# Antibody Fv variants against a bacterial CHY-type domain-containing protein

Target sequence: MIYGINTDKCGRCVHYHTKNDIAALECRRCQQFFACYQCHDQLRDHKFVPMPVKNTRPIQCGNCGYRLTVDQYQTYQCPQCGHEFNYKCSKHKNIYFEN

Starting Fv: VH: EVQLVQSGAEVKKPGSSVKVSCKASGGTVRNYLISWVRQAPGQGLEWMGAIVMLSDFTNYAQKFQGRVTITADESTSTAYMELSSLRSEDTAVYYCARYDTNTNLIDYWGQGTLVTVSS VL: NFMLTQPHSVSESPGKTVTISCTRSSGNIGVELVQWYQQRPGSAPTTVIYEDSKRSSGVPDRFSGSIDSSSNSASLTISGLKTEDEADYYCQSSDSEAQSVVFGGGTKLTVL

The predicted pose of the binder on its target:
Amino acid sequence: MIYGINTDKCGRCVHYHTKNDIAALECRRCQQFFACYQCHDQLRDHKFVPMPVKNTRPIQCGNCGYRLTVDQYQTYQCPQCGHEFNYKCSKHKNIYFEN
Amino acid sequence: EVQLVQSGAEVKKPGSSVKVSCKASGGTVRNYLISWVRQAPGQGLEWMGAIVMLSDFTNYAQKFQGRVTITADESTSTAYMELSSLRSEDTAVYYCARYDTNTNLIDYWGQGTLVTVSS
Amino acid sequence: NFMLTQPHSVSESPGKTVTISCTRSSGNIGVELVQWYQQRPGSAPTTVIYEDSKRSSGVPDRFSGSIDSSSNSASLTISGLKTEDEADYYCQSSDSEAQSVVFGGGTKLTVL
Repeated sequence: MIYGINTDKCGRCVHYHTKNDIAALECRRCQQFFACYQCHDQLRDHKFVPMPVKNTRPIQCGNCGYRLTVDQYQTYQCPQCGHEFNYKCSKHKNIYFEN
Repeated sequence: EVQLVQSGAEVKKPGSSVKVSCKASGGTVRNYLISWVRQAPGQGLEWMGAIVMLSDFTNYAQKFQGRVTITADESTSTAYMELSSLRSEDTAVYYCARYDTNTNLIDYWGQGTLVTVSS
Repeated sequence: NFMLTQPHSVSESPGKTVTISCTRSSGNIGVELVQWYQQRPGSAPTTVIYEDSKRSSGVPDRFSGSIDSSSNSASLTISGLKTEDEADYYCQSSDSEAQSVVFGGGTKLTVL
């Protein structure tokens, strides 16, 4: 399940709604996937807690449900269905990931 | 179980304002908003806006932008909808409802508040 | 900004099947989840279908929801009609791009 505000079936939310805004991110504290960190921060009583890079799959493709590693995500394309992700989201990597 | 209890019916004059309250009990606000939906006599359902109780993030329907104000007091689990510059066509039953942001379902409805605008 | 169009009224005999359509005016109906609400006179609406086809708790299995991509529509189907099914029915979808909620115009179901 992808949590967010006014999201479509692929996880495009009120904050990010372009064609390629389909990457959902896991909050380490919640252990739940969110459409974006802003959706998380508005729906939860804490700030988004980044996931560790090693040995985790903290990204979910909103098009097909595949769970990606951080290394797989760096191509900005889902390895299972081929759908692109928004590469401009690289600006937020320190919000979502740590190590 | 979530329960939404609204304030009582009101009779208003044109040009005035009304503020309807909606007290929620038995639920959390994590994935939910309080949504406001009205229904004029013999008419369909019309969405007005919603608020995230925890963060006060609001969305308003464009039709009501500038006339509606939705607020929340998270400490009392109460949302408020204020509609200003009332006209006779604003006569309606006003519902609050819990809105699930993931399924986009409105799952629990208040009992409704009749607002009558007459001169 | 899209509209959801429903027939104004439908009627059918007890024991028969009725289908109420909900047609999206622009964009793909399959992008957003569709809900269906039942409203009896003098009462607040209640949910019968959510997430396109899932029944709410306590809703009989003779109520079903579906999506038809080719006609860009959702449908509520009620089989084995009972007089207690006489109500207004609304479809609903989000417009996540416009940050709003869209209701269909409603359908009055009469069971004759």

The site on the CHY-type domain-containing protein comprised an N-terminal loop region, between Met1 and His17, and a patch formed by helical Gln42 and Leu43 with the adjoining Arg44 and Asp45. In the starting design, CDR-H1 and CDR-H2 covered this patch, while CDR-H3 and the light chain loops lay along the N-terminal region. Antibody residues are labelled heavy or light and numbered sequentially along each chain; residues without a chain label belong to the target.

All structures, and all gains or losses in binding, were computed rather than measured. Each variant was made from the best design so far, the incumbent, and compared with it.

## Light Ser94Phe

Light Ser94Phe, in CDR-L3, left predicted affinity about the same and was not kept. The serine's hydrogen bond to Asn6 gave way to ring packing on that residue. Heavy Thr101 gained hydrogen bonds to the backbone of Asn6 and Thr7, but light Val31 lost its contacts with Asp8 and Lys9, so gains and losses may have cancelled.

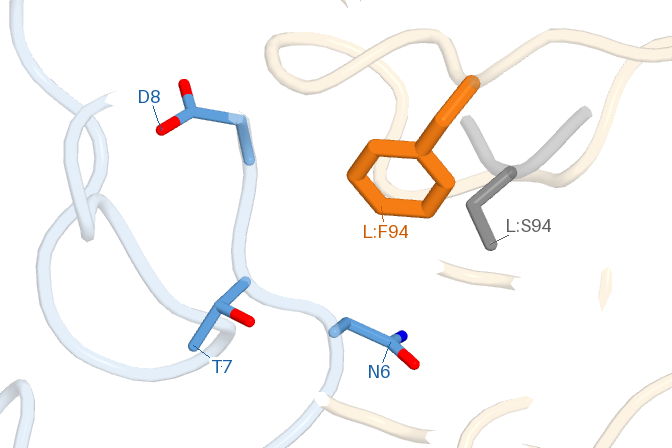
Light Ser94Phe beside Asn6, Thr7 and Asp8, with the old side chain gray, the new one orange and target residues blue. Each close-up shows one of several predicted models, with close polar atoms joined by dashes; the text counts only contacts that most of the models share.

## Heavy Thr101His and light Val31Tyr

Heavy Thr101His with light Val31Tyr ranked far lower. In CDR-H3, the threonine had hydrogen-bonded to the Gly4 backbone and rested against Ile5; in CDR-L1, the valine had touched Asp8 and paired with the Lys9 backbone. The variant could not be placed reliably on the target. One or both rings may have been too bulky for such close approaches.

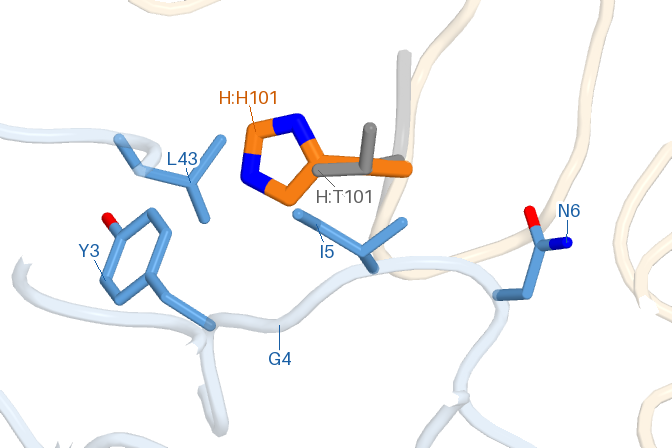
Heavy Thr101His with target Tyr3 to Asn6 and Leu43.

## Light Glu32His, Leu33Tyr and Ser96Asn

Predicted affinity was higher with light Glu32His, Leu33Tyr and Ser96Asn, and this variant became the incumbent. In CDR-L1, light His32 still lay against Asp8, and light Tyr33 against Lys9. In CDR-L3, where the serine had packed against Asn6, light Asn96 hydrogen-bonded to Asp8 and touched His17. Removing an acid beside Asp8 while supplying a donor plausibly helped, although the edits were not separated.

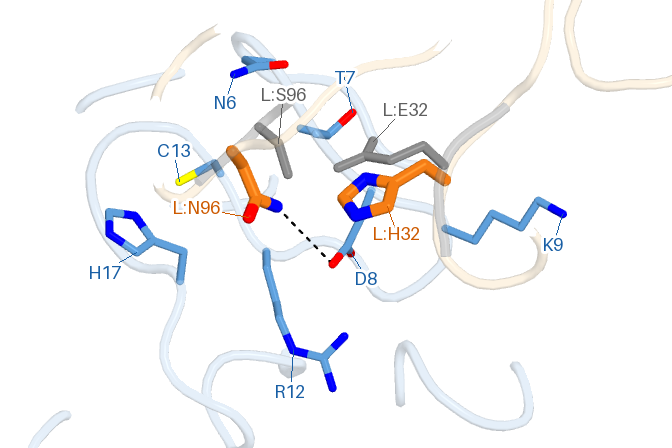
Light Ser96Asn and Glu32His with target residues including Asn6, Asp8 and His17.

## Heavy Asn102Ile, light His32Glu and light Gln99Leu

The combination of heavy Asn102Ile, light His32Glu and light Gln99Leu ranked lower. The restored glutamate put a negative charge close to Asp8, making repulsion a likely contributor. The other edits could also have mattered: heavy residue 102 exchanged packing on Tyr3 for a hydrogen bond from its own backbone, and light Leu99 reached His17 as well as Val14.

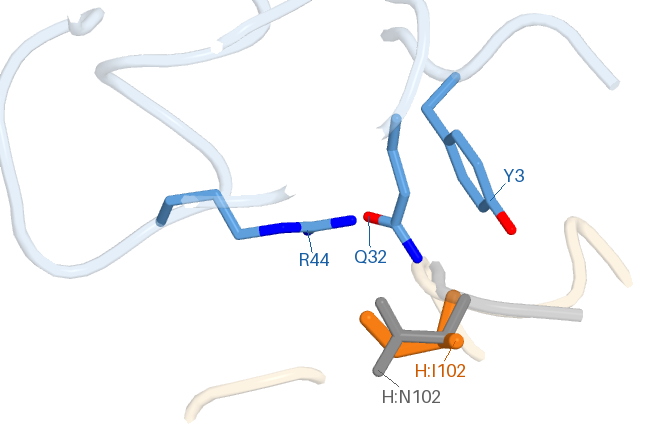
Heavy Asn102Ile with target Tyr3, Gln32 and Arg44.

## Heavy Tyr99Met and Thr103Val

Heavy Tyr99Met and Thr103Val together raised predicted affinity and were carried forward. Neither CDR-H3 position made a persistent contact with the target before or after, so contacts did not explain the gain. An effect on the loop's shape or internal packing was possible.

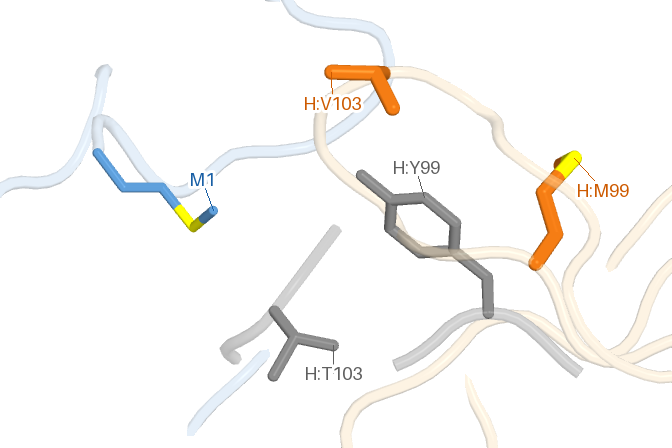
Heavy Tyr99Met and Thr103Val with target Met1.

## Heavy Leu54Ile and light Tyr33Phe

With heavy Leu54Ile and light Tyr33Phe, the variant ranked about level with the incumbent, which stayed. In CDR-H2, isoleucine covered Leu43, Arg44 and Asp45 as leucine had, and phenylalanine preserved the packing against Lys9. This suggested that neither the exact branching of heavy residue 54 nor the hydroxyl of light Tyr33 was essential.

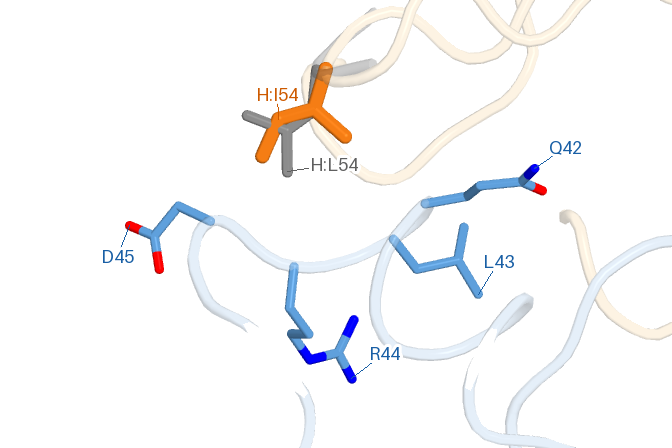
Heavy Leu54Ile with target Gln42 to Asp45.

## Heavy Ser55Asp

On its own, heavy Ser55Asp lowered predicted affinity. The CDR-H2 serine had both touched Gln42 and hydrogen-bonded to its backbone, whereas aspartate kept only the packing. A carboxylate cannot donate a hydrogen bond as a hydroxyl can, and is costly to shield from water, which probably outweighed a new backbone hydrogen bond from light Asn96 to Asn6.

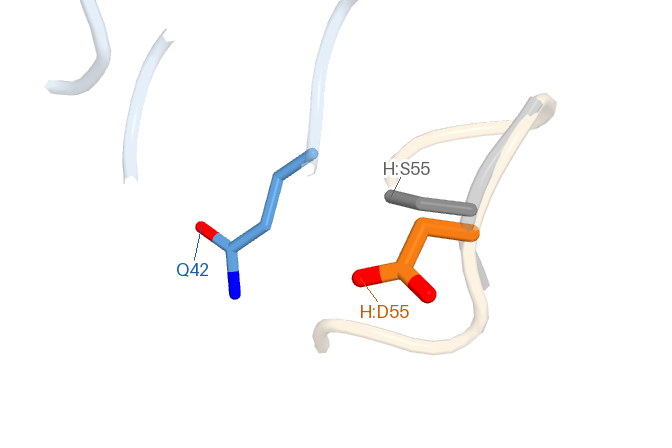
Heavy Ser55Asp beside target Gln42.

## Light Tyr33Ile and Ser100Ala

Light Tyr33Ile and Ser100Ala gave a variant that ranked lower. Isoleucine still met Lys9, and alanine packed against Asn6, which the serine had only grazed, but heavy Thr101 lost its hydrogen bond to the Gly4 backbone. That loss, or the removal of an aromatic face from beside the lysine, may have been responsible.

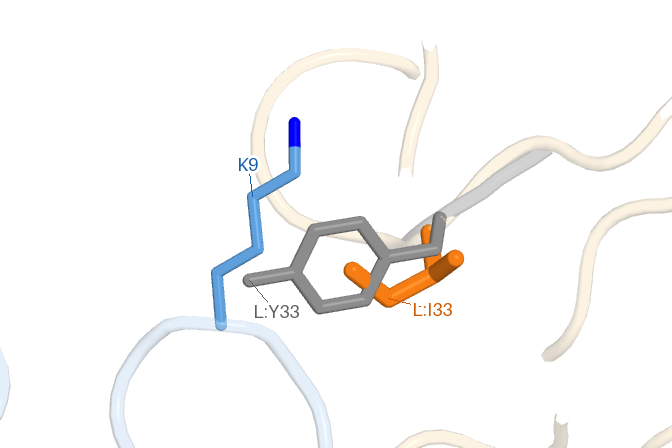
Light Tyr33Ile beside target Lys9.

## Heavy Asn104Asp and light Asp95Ala

Predicted affinity fell with heavy Asn104Asp and light Asp95Ala. The new CDR-H3 aspartate turned a marginal contact with Asn6 into a hydrogen bond, while light residue 95 remained at the fringe of Asn6. Heavy Asn31 gained contacts with Tyr3 and Arg44, but heavy Arg30 lost a salt bridge to Asp45 and heavy Thr101 lost its packing against Leu43. The added contacts apparently did not compensate.

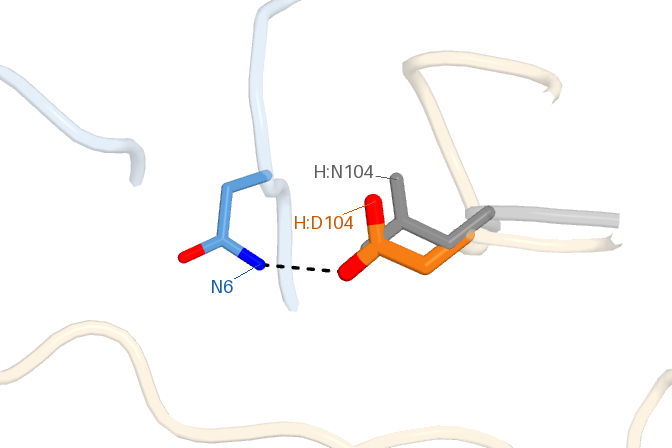
Heavy Asn104Asp beside target Asn6.

## Light Gly30Glu

Light Gly30Glu made little difference to the ranking and was not retained. This CDR-L1 position hydrogen-bonded to Lys9 through its backbone both before and after. The glutamate formed no salt bridge with the lysine, so an opposite charge nearby did not by itself add an interaction.

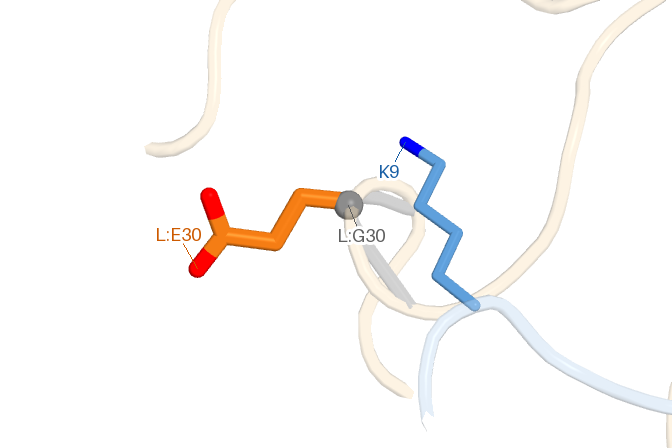
Light Gly30Glu beside target Lys9.

## Heavy Phe57Leu, light Val31His and light Asp52Tyr

Heavy Phe57Leu, light Val31His and light Asp52Tyr together ranked far lower, and no reliable complex was predicted. In the incumbent, heavy Phe57 had rested on Ile5 and Gln42, light Val31 had met Asp8 and Lys9, and light Asp52 in CDR-L2 had formed a salt bridge with Lys9. The edits disturbed aromatic packing, a close fit and a charge pair at once, so their individual costs were unknown.

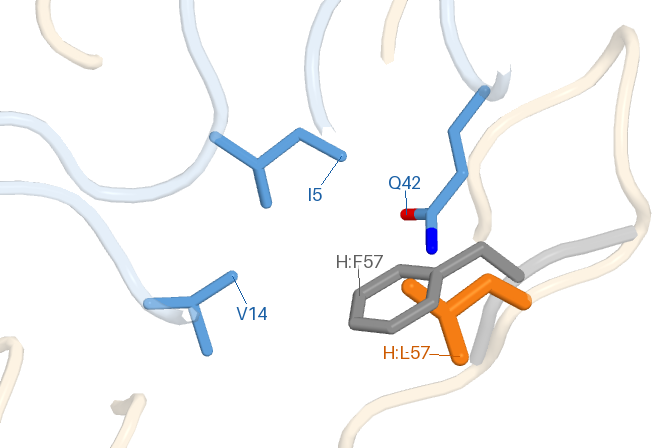
Heavy Phe57Leu with target Ile5, Val14 and Gln42.

## Heavy Asn31Ser, heavy Thr101Val and light Ser100Gly

Predicted affinity was essentially unchanged by heavy Asn31Ser, heavy Thr101Val and light Ser100Gly, and the incumbent stood. Valine, similar to threonine in shape, stayed against Leu43 and bonded to Gly4 backbone to backbone, although the contacts with Ile5 and Asn6 lapsed. Compact size may therefore have mattered more than the hydroxyl. The other edited positions remained peripheral.

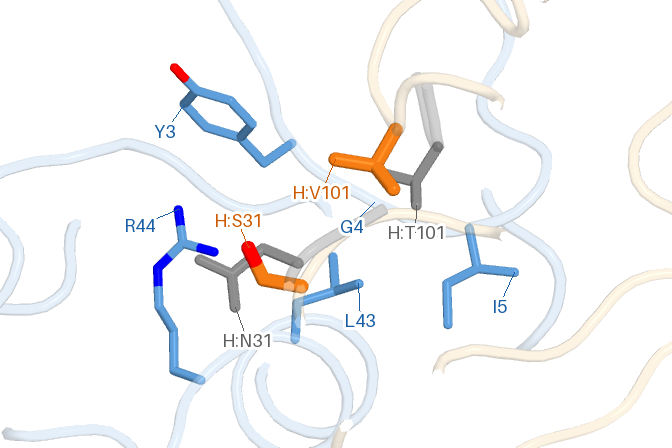
Heavy Thr101Val and Asn31Ser with target Tyr3 to Ile5, Leu43 and Arg44.

## Light Ser94Phe on a later incumbent

Light Ser94Phe, made on the current incumbent, ranked far higher and was kept. Here the serine had no stable target contact to give up, and phenylalanine added packing against Asn6. CDR-H3 also engaged further: heavy Thr101 and heavy Asn102 gained hydrogen bonds with Thr7, and heavy Asn104 settled against Asn6. Contacts of heavy Thr101 with Leu43 and light Asn96 with the Asn6 backbone were lost.

Unlike in the first variant, light Val31 held on to Asp8 and Lys9. The value of the ring thus depended on the surrounding sequence, perhaps because the edited loops accommodated it better.

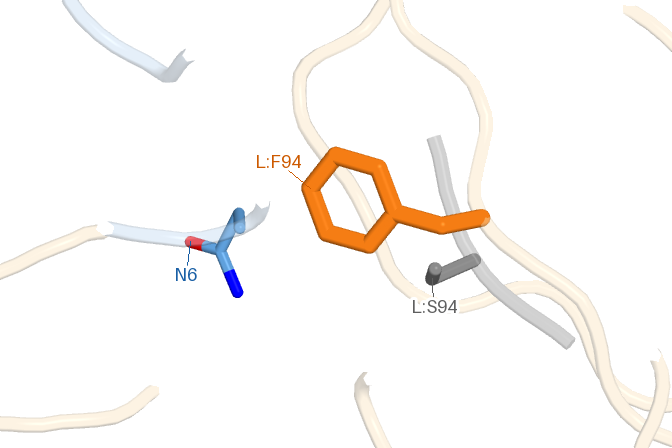
Light Ser94Phe beside target Asn6.

## Heavy Asn102Arg and light His32Gly

Pairing heavy Asn102Arg with light His32Gly lowered predicted affinity. Arginine lay against Met1 and Ile2 and kept a backbone hydrogen bond to Thr7, but lacked the asparagine's side-chain bonds to Ile2, Gly4 and Thr7. Glycine gave up the histidine's packing on Asp8 and its bond to the Thr7 backbone, and light Asn96 lost its bond to Asp8. Either edit could have weakened this polar network.

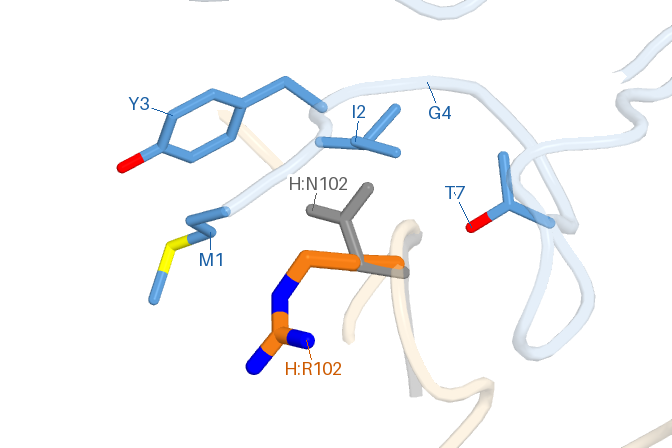
Heavy Asn102Arg with target Met1 to Gly4 and Thr7.

## Light Val31Tyr

Light Val31Tyr alone ranked lower. Its backbone hydrogen bond with Lys9 survived, but the packing against Asp8 disappeared, and a new bond from heavy Asn59 to Asn6 seemingly did not offset this. A small branched side chain appeared to fit here better than a ring, consistent with both earlier variants at this position.

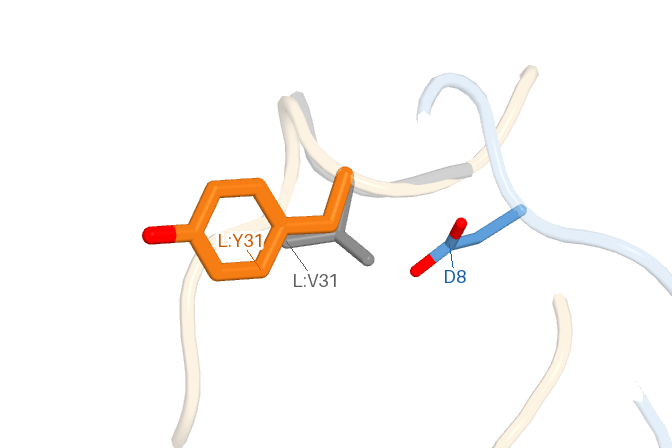
Light Val31Tyr beside target Asp8.

## Heavy Leu54Asp, light Gly30Ala and light Tyr33Leu

Predicted affinity was far lower with heavy Leu54Asp, light Gly30Ala and light Tyr33Leu, and the bound arrangement was too uncertain to interpret. Heavy Leu54 had packed against Leu43 and Arg44, so an acid there might have sacrificed hydrophobic contact and repelled nearby Asp45. Both light edits altered neighbours of Lys9, one by removing a ring, and could have contributed.

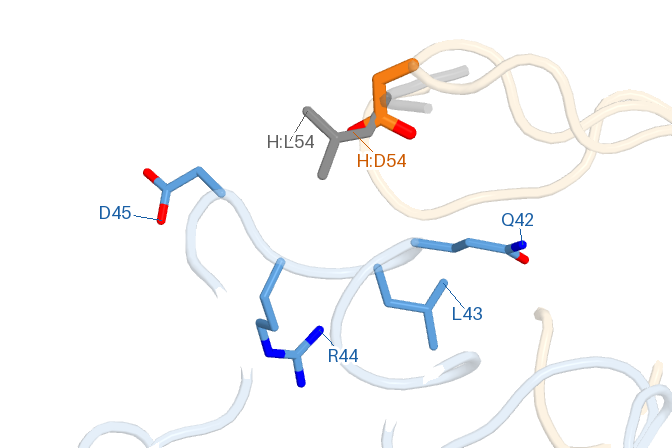
Heavy Leu54Asp with target Gln42 to Asp45.

## Heavy Leu33Phe

The CDR-H1 edit heavy Leu33Phe ranked lower. Leucine had only brushed Asn6, whereas phenylalanine packed against Ile5 and Asn6, and heavy Thr101 also gained packing. However, heavy Thr101 and heavy Asn102 lost hydrogen bonds to Thr7, as did heavy Ser55 to Gln42. The added bulk may have shifted the target away from these polar partners.

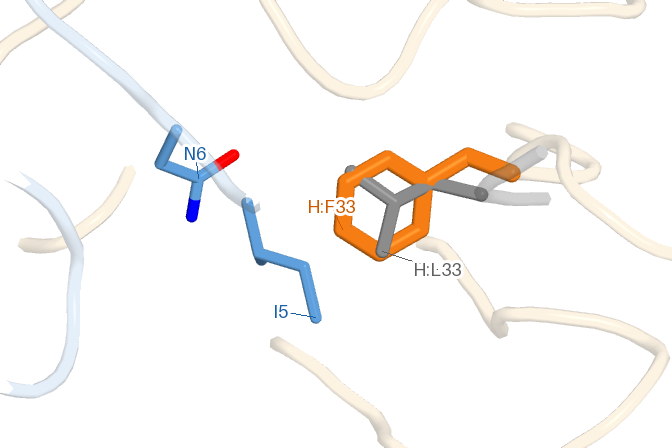
Heavy Leu33Phe with target Ile5 and Asn6.

## Light Gly30Ser

Light Gly30Ser ranked on a par with the incumbent and was not adopted. Serine preserved the backbone hydrogen bond to Lys9, as glutamate had, again suggesting that this position acted mainly through its main chain.

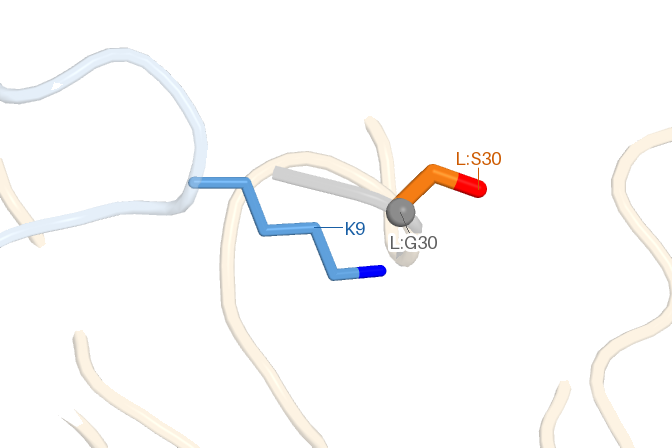
Light Gly30Ser beside target Lys9.

## The final design and what the target favored

The best design carried heavy Tyr99Met and Thr103Val together with light Glu32His, Leu33Tyr, Ser94Phe and Ser96Asn. It ranked far higher than the start, and its interface was predicted with confidence.

Final Fv: VH: EVQLVQSGAEVKKPGSSVKVSCKASGGTVRNYLISWVRQAPGQGLEWMGAIVMLSDFTNYAQKFQGRVTITADESTSTAYMELSSLRSEDTAVYYCARMDTNVNLIDYWGQGTLVTVSS VL: NFMLTQPHSVSESPGKTVTISCTRSSGNIGVHYVQWYQQRPGSAPTTVIYEDSKRSSGVPDRFSGSIDSSSNSASLTISGLKTEDEADYYCQSFDNEAQSVVFGGGTKLTVL

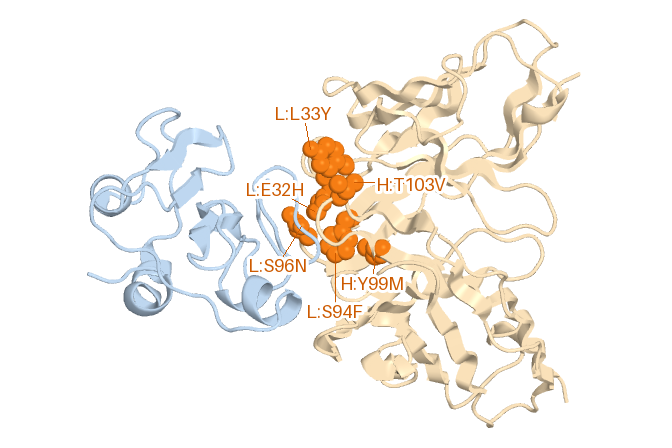
The final complex, with the target pale blue, the antibody pale orange and side chains that differ from the start as orange spheres.

Along Ile2 to Thr7, the predictions favored a CDR-H3 that hydrogen-bonded to the target backbone, with a compact threonine or valine at heavy 101 and asparagines at heavy 102 and 104. Heavy Met99 and Val103 were favored as a pair despite lacking steady contact. Light Phe94 against Asn6 was strongly favored, but only in the edited background.

Around Asp8 and Lys9, the preferred set was a small light Val31, hydrogen-bonding light His32 and light Asn96, an aromatic residue at light 33 and the salt-bridging light Asp52. Light 30 tolerated glycine, serine or glutamate. At the Gln42 to Asp45 patch, the predictions favored leucine or isoleucine at heavy 54, serine at heavy 55 and phenylalanine at heavy 57, with heavy Arg30 pairing with Asp45.

Single edits argued against aspartate at heavy 55, tyrosine at light 31 and phenylalanine at heavy 33. Combined edits argued, less directly, against acids at light 32 and heavy 54 and against bulk at heavy 101. Overall, the predictions favored added packing where the hydrogen bonds along the target's N-terminal loop were largely preserved.